The starting design was a helical minibinder of 77 residues, which sat with its third and fourth helices against a loop-rich face of its target, a DUF6678 family protein from Paludisphaera. Every structure and binding effect described here was predicted by computation, and none was measured.

The target, possibly a single domain of the protein: MRAQERELEAWRRYVARENLVSAMNATKWREATEAMRGLAGGPPGFRIKDLQGLEPGPATVDREWIYHPRPWETIEWLDIGPDLRRDEIIATLKKVGAPISLEGGRVRIWGWLRPGVAPAFL

The starting binder: GIVEDLKKKEDTEAYKLLVRLLEERDFDVDNLEFLAKVFFYIKRKVERGALEEAREYIKRRFGFTDEDVDRLARAFR

Here is the predicted structure of the unmutated complex.
Amino acid sequence: MRAQERELEAWRRYVARENLVSAMNATKWREATEAMRGLAGGPPGFRIKDLQGLEPGPATVDREWIYHPRPWETIEWLDIGPDLRRDEIIATLKKVGAPISLEGGRVRIWGWLRPGVAPAFL
Amino acid sequence: GIVEDLKKKEDTEAYKLLVRLLEERDFDVDNLEFLAKVFFYIKRKVERGALEEAREYIKRRFGFTDEDVDRLARAFR
Repeated sequence: MRAQERELEAWRRYVARENLVSAMNATKWREATEAMRGLAGGPPGFRIKDLQGLEPGPATVDREWIYHPRPWETIEWLDIGPDLRRDEIIATLKKVGAPISLEGGRVRIWGWLRPGVAPAFL
Repeated sequence: GIVEDLKKKEDTEAYKLLVRLLEERDFDVDNLEFLAKVFFYIKRKVERGALEEAREYIKRRFGFTDEDVDRLARAFR
């Protein structure tokens, strides 16, 4: 079994075991990614929380919206910023229909919801 | 798209090295979208002087050693 297949198998087992609810899909991730890449002034910095803990460390800020090597299906949430364009980012993501909340100075896109988690969606 | 951009790099040492390293770890390198994302992710980290910041992630994500990352960095320079 190839490495990518093993990762997908582990992910499927985790999602089933933890009763996770999907908040995104491939279309919404593509639209959000394209919208963020297209922002005036360039794509904002972000960091991810991977369901299996395979994300960069918390001090790492990424701007690679297109080349990010994690499958979007494995992202529990993605935090954008802090960025001076916060209101524009929020309005843009709301147009996409992405499930977002404010987390301190960051805008969070929710990929998966754990049982009992009820974000204050904007 | 990104697969077309990758095909322009197939003759480079960086491409050949990355393919070999990924194959050794059982990654499906015939998935050209995956390969392109990995290639350009590392290339841009090298170009932007951000490789050391991403080193531990790259090692953990793909099972690379420090030597593998150093070889990739040299090949992309």

Helix 3 of the binder lay along target D62, E64 and Y67, while helix 4 reached target E55, P56 and P69. A binder loop, D26 to F27 to D28, held the target's N-terminal end.

Step 1 paired F34->W in helix 3 with A54->F in helix 4. F34 had rested on target Q4, and A54 had no steady partner. The modelled interface improved, making this the current lead. W34 stayed on target Q4, while F54 settled against target P56, T60 and D62. The new ring plausibly covered surface that alanine could not reach, though either edit may have contributed.

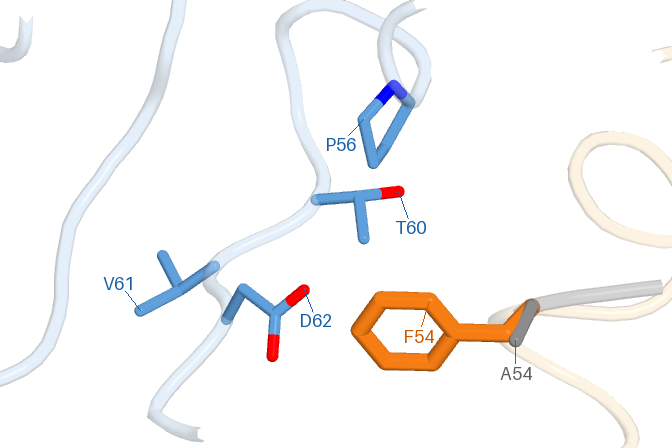
A54->F beside target P56, T60, V61 and D62, with the old side chain gray, the new one orange and target residues blue. Dashes in these pictures mark polar contacts in a single prediction; the text goes by what most predictions agree on, which may be fewer bonds.

Step 2, V38->A, trimmed a helix 3 residue that grazed target P69. The result was a predicted gain, and the edit was kept. A38 made no lasting target contact, but binder I2 met target Y67, and binder Y57 and R60 met target L54. A smaller side chain may have let the helices settle more closely.

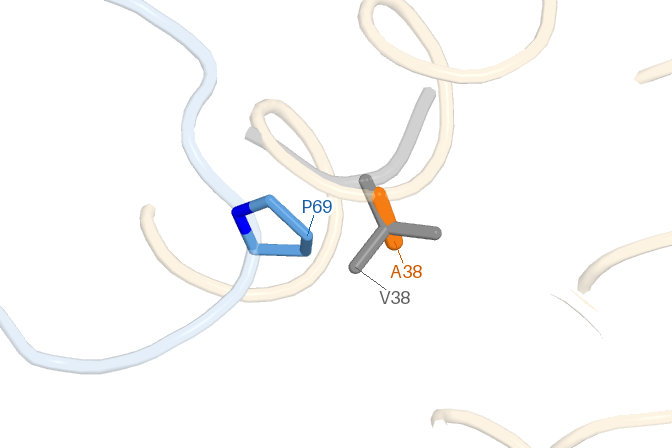
V38->A near target P69.

In step 3, K45->H replaced the helix 3 lysine that formed a salt bridge with target D62. The modelled interface deteriorated sharply. H45 leaned on target E64 instead, and binder Y57 gained a hydrogen bond to target H68. Histidine, shorter and mostly neutral, probably could not replace the charge pairing.

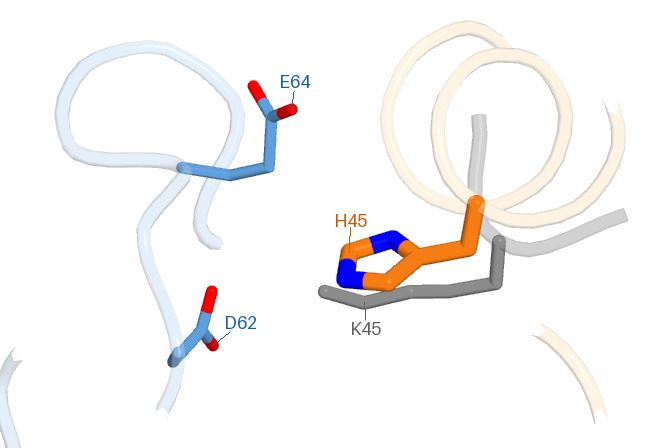
K45->H with target D62 and E64.

Step 4 combined D26->S in the loop with E53->M in helix 4. D26 had a salt bridge to target R6 and a backbone hydrogen bond to target A3; E53 lay against target T60. By the model, this variant was far less likely to bind. It could not be placed reliably, so blaming the loss of the aspartate's charge is only a guess.

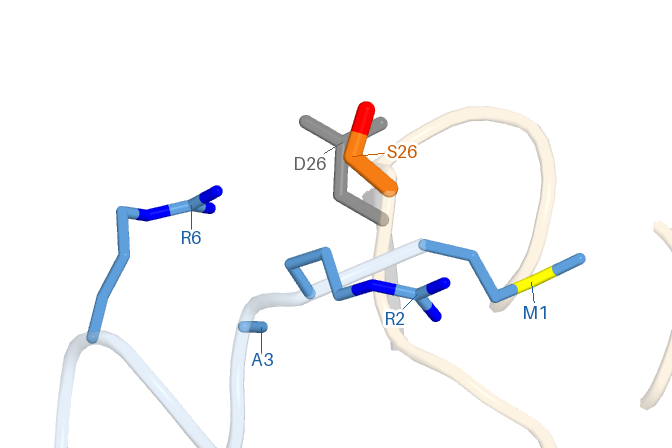
D26->S, overlaid on the earlier pose, with target M1, R2, A3 and R6.

Step 5 made I2->W in helix 1, where isoleucine touched target Y67. A predicted loss followed. W2 reached target I66 as well as Y67, but binder Y57 left target L54, suggesting that the bulky ring shifted the fit elsewhere.

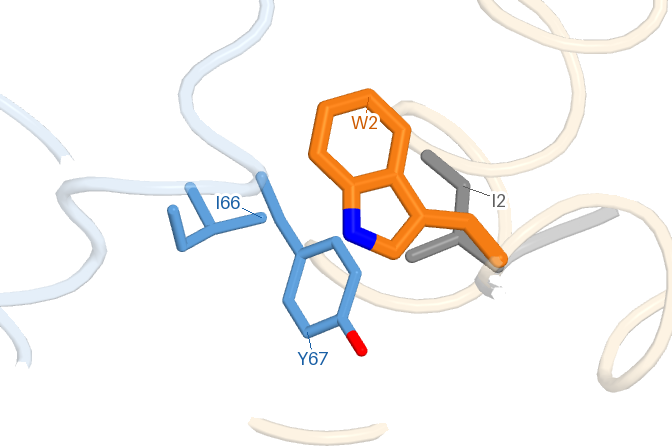
I2->W beside target I66 and Y67.

Step 6 edited helix 4 with E53->V, F54->V and R60->K. E53 and F54 had covered the patch around target T60, while R60 touched target L54 and hydrogen-bonded to the target backbone at G53 and E55. The predicted loss was large, and no dependable pose emerged. Valine offers less surface than phenylalanine and suits helices poorly, but the edits' effects cannot be separated.

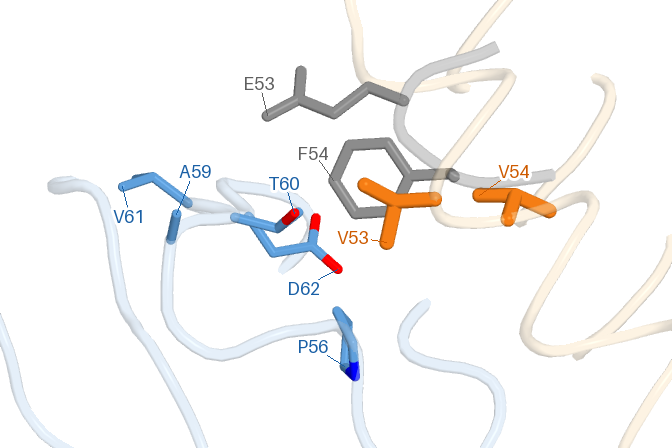
F54->V and E53->V, overlaid on the earlier pose, with target P56, A59, T60, V61 and D62.

Step 7 brought K9->E in helix 1 together with E53->Q and R61->M in helix 4. K9 had no steady target contact, and E53 touched target T60. R61 formed a salt bridge with target E7 and bonded to the backbone of target P69, while lying against the positive target R70. The modelled interface improved, and all three edits entered the current lead.

M61 nestled against target P69 and R70, Q53 only brushed target T60, and E9 remained uninvolved. Binder W34 gained a hydrogen bond to the backbone of target P69, and binder K37 reached target H68 and P69, although binder Y57 left that proline. Relief of charge repulsion is a plausible explanation, but R61->M was never tested alone.

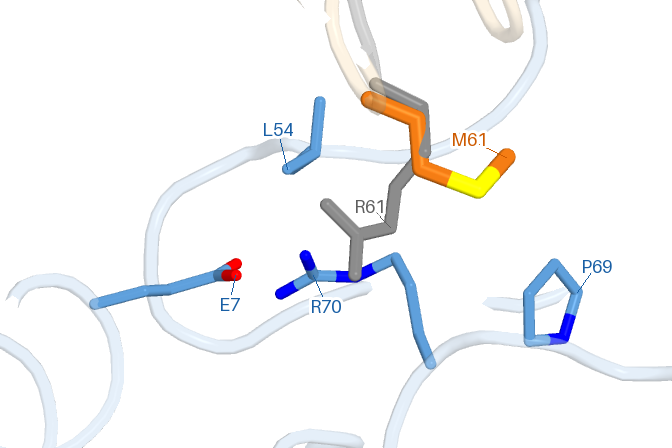
R61->M among target E7, L54, P69 and R70.

Step 8 tried D26->A, F27->H and K37->Y. D26 by now had salt bridges to target R2 and R6, F27 covered target A3 and Q4, and K37 in helix 3 lay along target Y67, H68 and P69. Predicted binding fell steeply. Y37 kept the lysine's contacts, but A26 retained only its backbone bond to target A3, and H27 touched only target Q4. The loop's weakened hold is a likely cause.

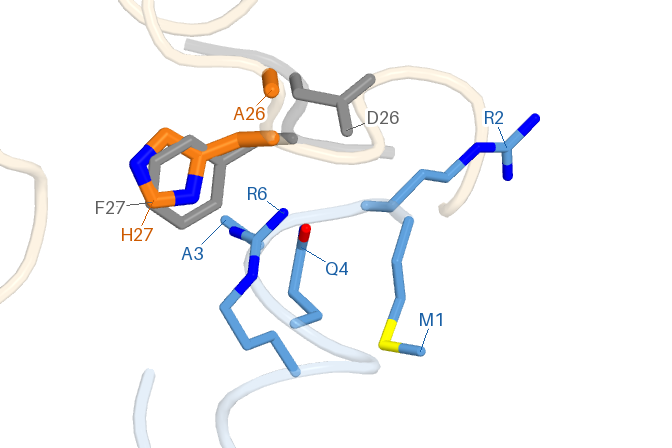
D26->A and F27->H with target M1, R2, A3, Q4 and R6.

Step 9 joined D11->G, at a loop position with no steady target contact, to W34->F and F54->Y. W34 had bonded to the backbone of target P69, and F54 covered target P56, T60 and D62. The modelled interface deteriorated. Y54 kept that packing and added hydrogen bonds to the target backbone at V61 and D62, but F34, which has no ring NH, lost its bond. That loss, or glycine's flexibility, may have outweighed the additions.

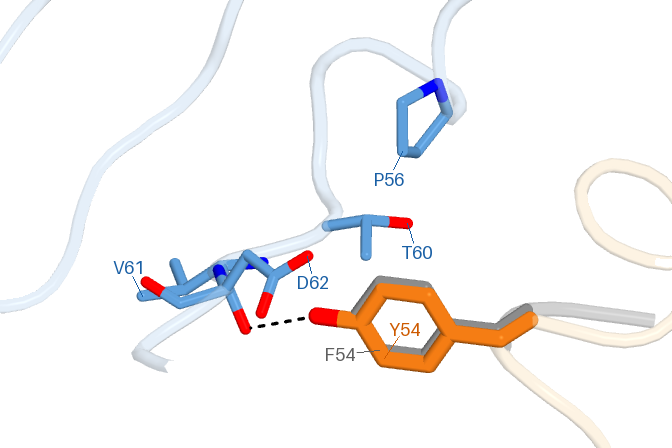
F54->Y against target P56, T60, V61 and D62.

Step 10 was D28->N, at a loop residue with a salt bridge to target R2 and a backbone hydrogen bond to target Q4. The prediction was essentially unchanged, and the current lead kept D28. N28 preserved the backbone bond and still lay against target R2, though both it and binder D26 lost their salt bridges to that arginine. Charge at position 28 therefore seemed dispensable.

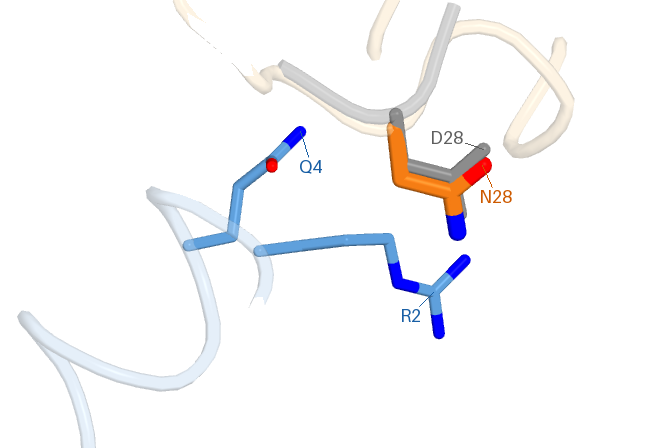
D28->N with target R2 and Q4.

Step 11 introduced F27->K, R44->M and K45->T. F27 had sat on target A3 and Q4, while R44 and K45 in helix 3 paired with target E64 and D62, respectively. Binding became far less likely, by the model, which found no trustworthy pose. Removing positive charges opposite an acidic patch could explain this, in line with step 3, as could losing the loop's ring.

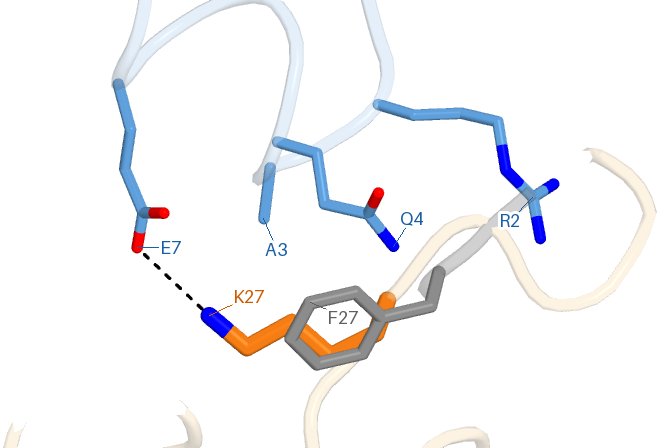
F27->K, overlaid on the earlier pose, with target R2, A3, Q4 and E7.

In step 12, D28->I changed the loop's contact with target R2 and Q4, and F62->K changed a helix 4 ring resting on target P69. A large predicted loss resulted, with the binder's placement uncertain. Since position 28 had tolerated losing its charge, isoleucine's branched shape or a lysine in a nonpolar spot seems a likelier cause.

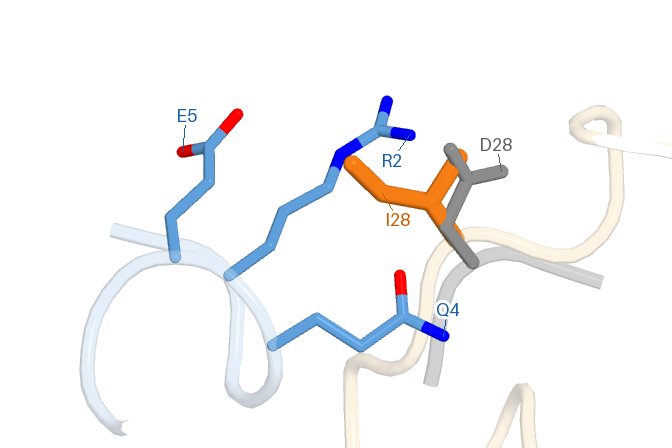
D28->I, overlaid on the earlier pose, with target R2, Q4 and E5.

Step 13 made A38->T and F40->Q in helix 3, where A38 skimmed target P69 and F40 pressed against target Y67. The modelled interface deteriorated badly. Both replacements kept those partners, but binder K37 lost target H68 and P69, and binder Y57 lost target R70. Renewed bulk at 38 or a polar group at 40 may have disturbed the seating.

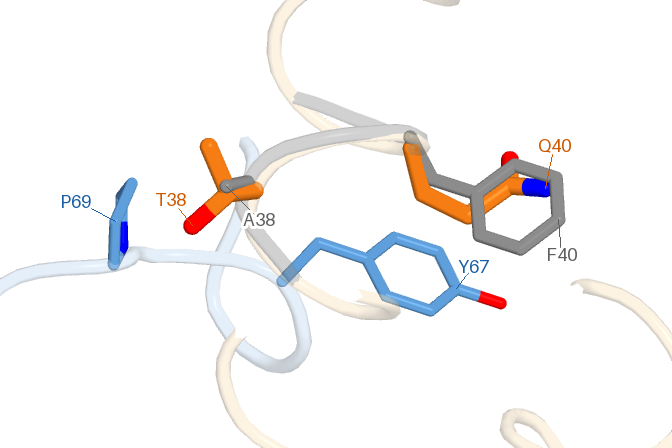
F40->Q and A38->T near target Y67 and P69.

Step 14 coupled V29->K in the loop with Y57->V in helix 4. V29 had only brushed target R2, whereas Y57 spread across target L54, E55, P56 and R70. The predicted loss was severe. K29 remained marginal, V57 scarcely reached target L54, and binder Y41 came away from target D62 and E64. Valine was probably too small to stand in for the tyrosine, though V29->K may have contributed.

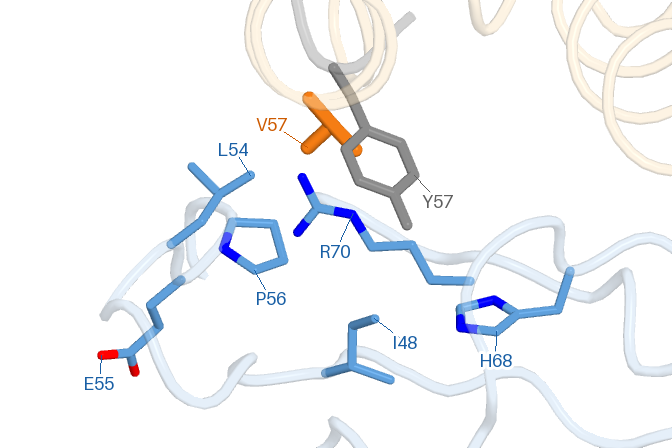
Y57->V with target I48, L54, E55, P56, H68 and R70.

Step 15, Y41->I, replaced a helix 3 tyrosine that hydrogen-bonded to target D62 and lay against target D62, E64, Y67 and P69. By the model, the variant was much less likely to bind. I41 kept only target Y67 and P69, and helix 4 contacts rearranged, with binder R60 gaining a salt bridge to target D50. The site appears to favor a long ring with a polar tip, spanning nonpolar and acidic neighbors.

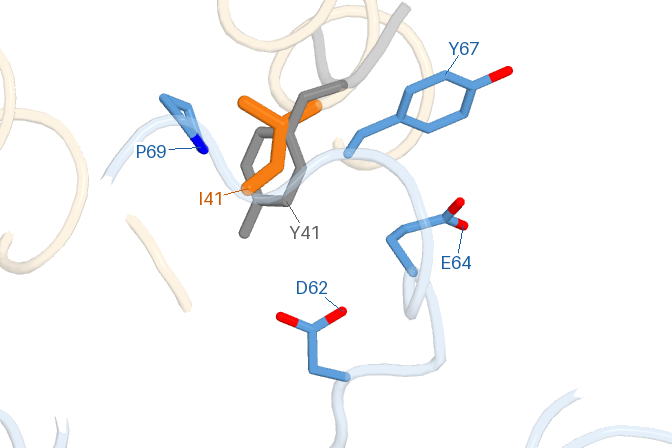
Y41->I among target D62, E64, Y67 and P69.

Step 16 combined F27->Y, F54->L and R60->K. The old residues had touched the target at R2 to Q4, around T60, and at G53 and L54, respectively. The modelled interface worsened greatly. Y27 kept its contacts and added a hydrogen bond to target E7, but binder L54 shifted to target V61 and D62, and K60 lost the bond to the backbone of target G53. The helix 4 losses may have dominated, consistent with step 6.

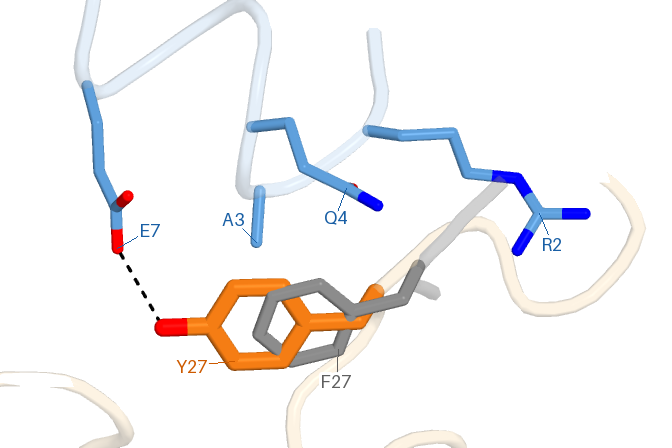
F27->Y beside target R2, A3, Q4 and E7.

Step 17 tried F27->Q and K37->W, replacing the ring on target A3 and Q4 and the lysine along target Y67, H68 and P69. This brought a heavy predicted loss. With no reliable pose, there were no new contacts to explain it.

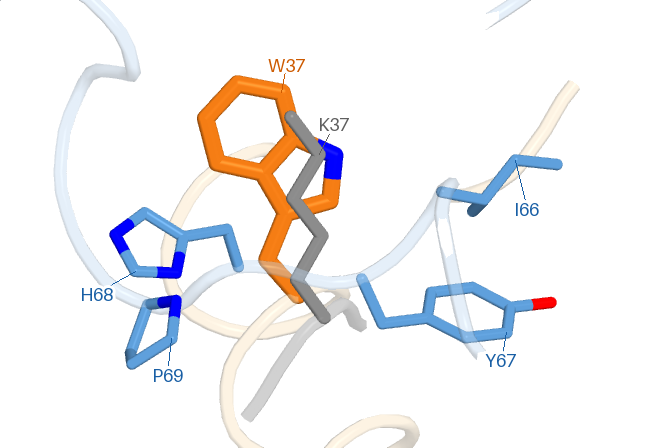
K37->W, overlaid on the earlier pose, with target I66, Y67, H68 and P69.

The best design overall came from step 7 and carried K9->E, F34->W, V38->A, E53->Q, A54->F and R61->M. Its interface was confidently predicted, and by the model it was far more likely to bind than the start.

Its sequence: GIVEDLKKEEDTEAYKLLVRLLEERDFDVDNLEWLAKAFFYIKRKVERGALEQFREYIKRMFGFTDEDVDRLARAFR

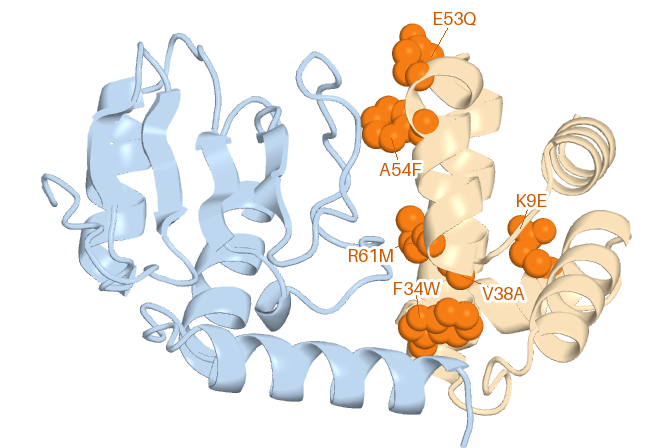
The final complex, with the target pale blue, the binder pale orange and side chains that differ from the start as orange spheres.

Against this target, the predictions favor a binder with tyrosine at 41 and positive side chains facing target D62 and E64, most clearly lysine at 45. They also favor a small residue at 38. With less certainty, because the edits came in groups, they favor aromatic rings at 27, 40, 54, 57 and 62, tryptophan at 34 and arginine at 60 to bond to the target backbone, an uncharged side chain at 61 beside target R70, and aspartate at 26 facing the target's N-terminal arginines. Position 28 accepts aspartate or asparagine. The predictions discourage a bulky ring at 2, shrinking the interface aromatics, and giving up established contacts for an extra hydrogen bond elsewhere.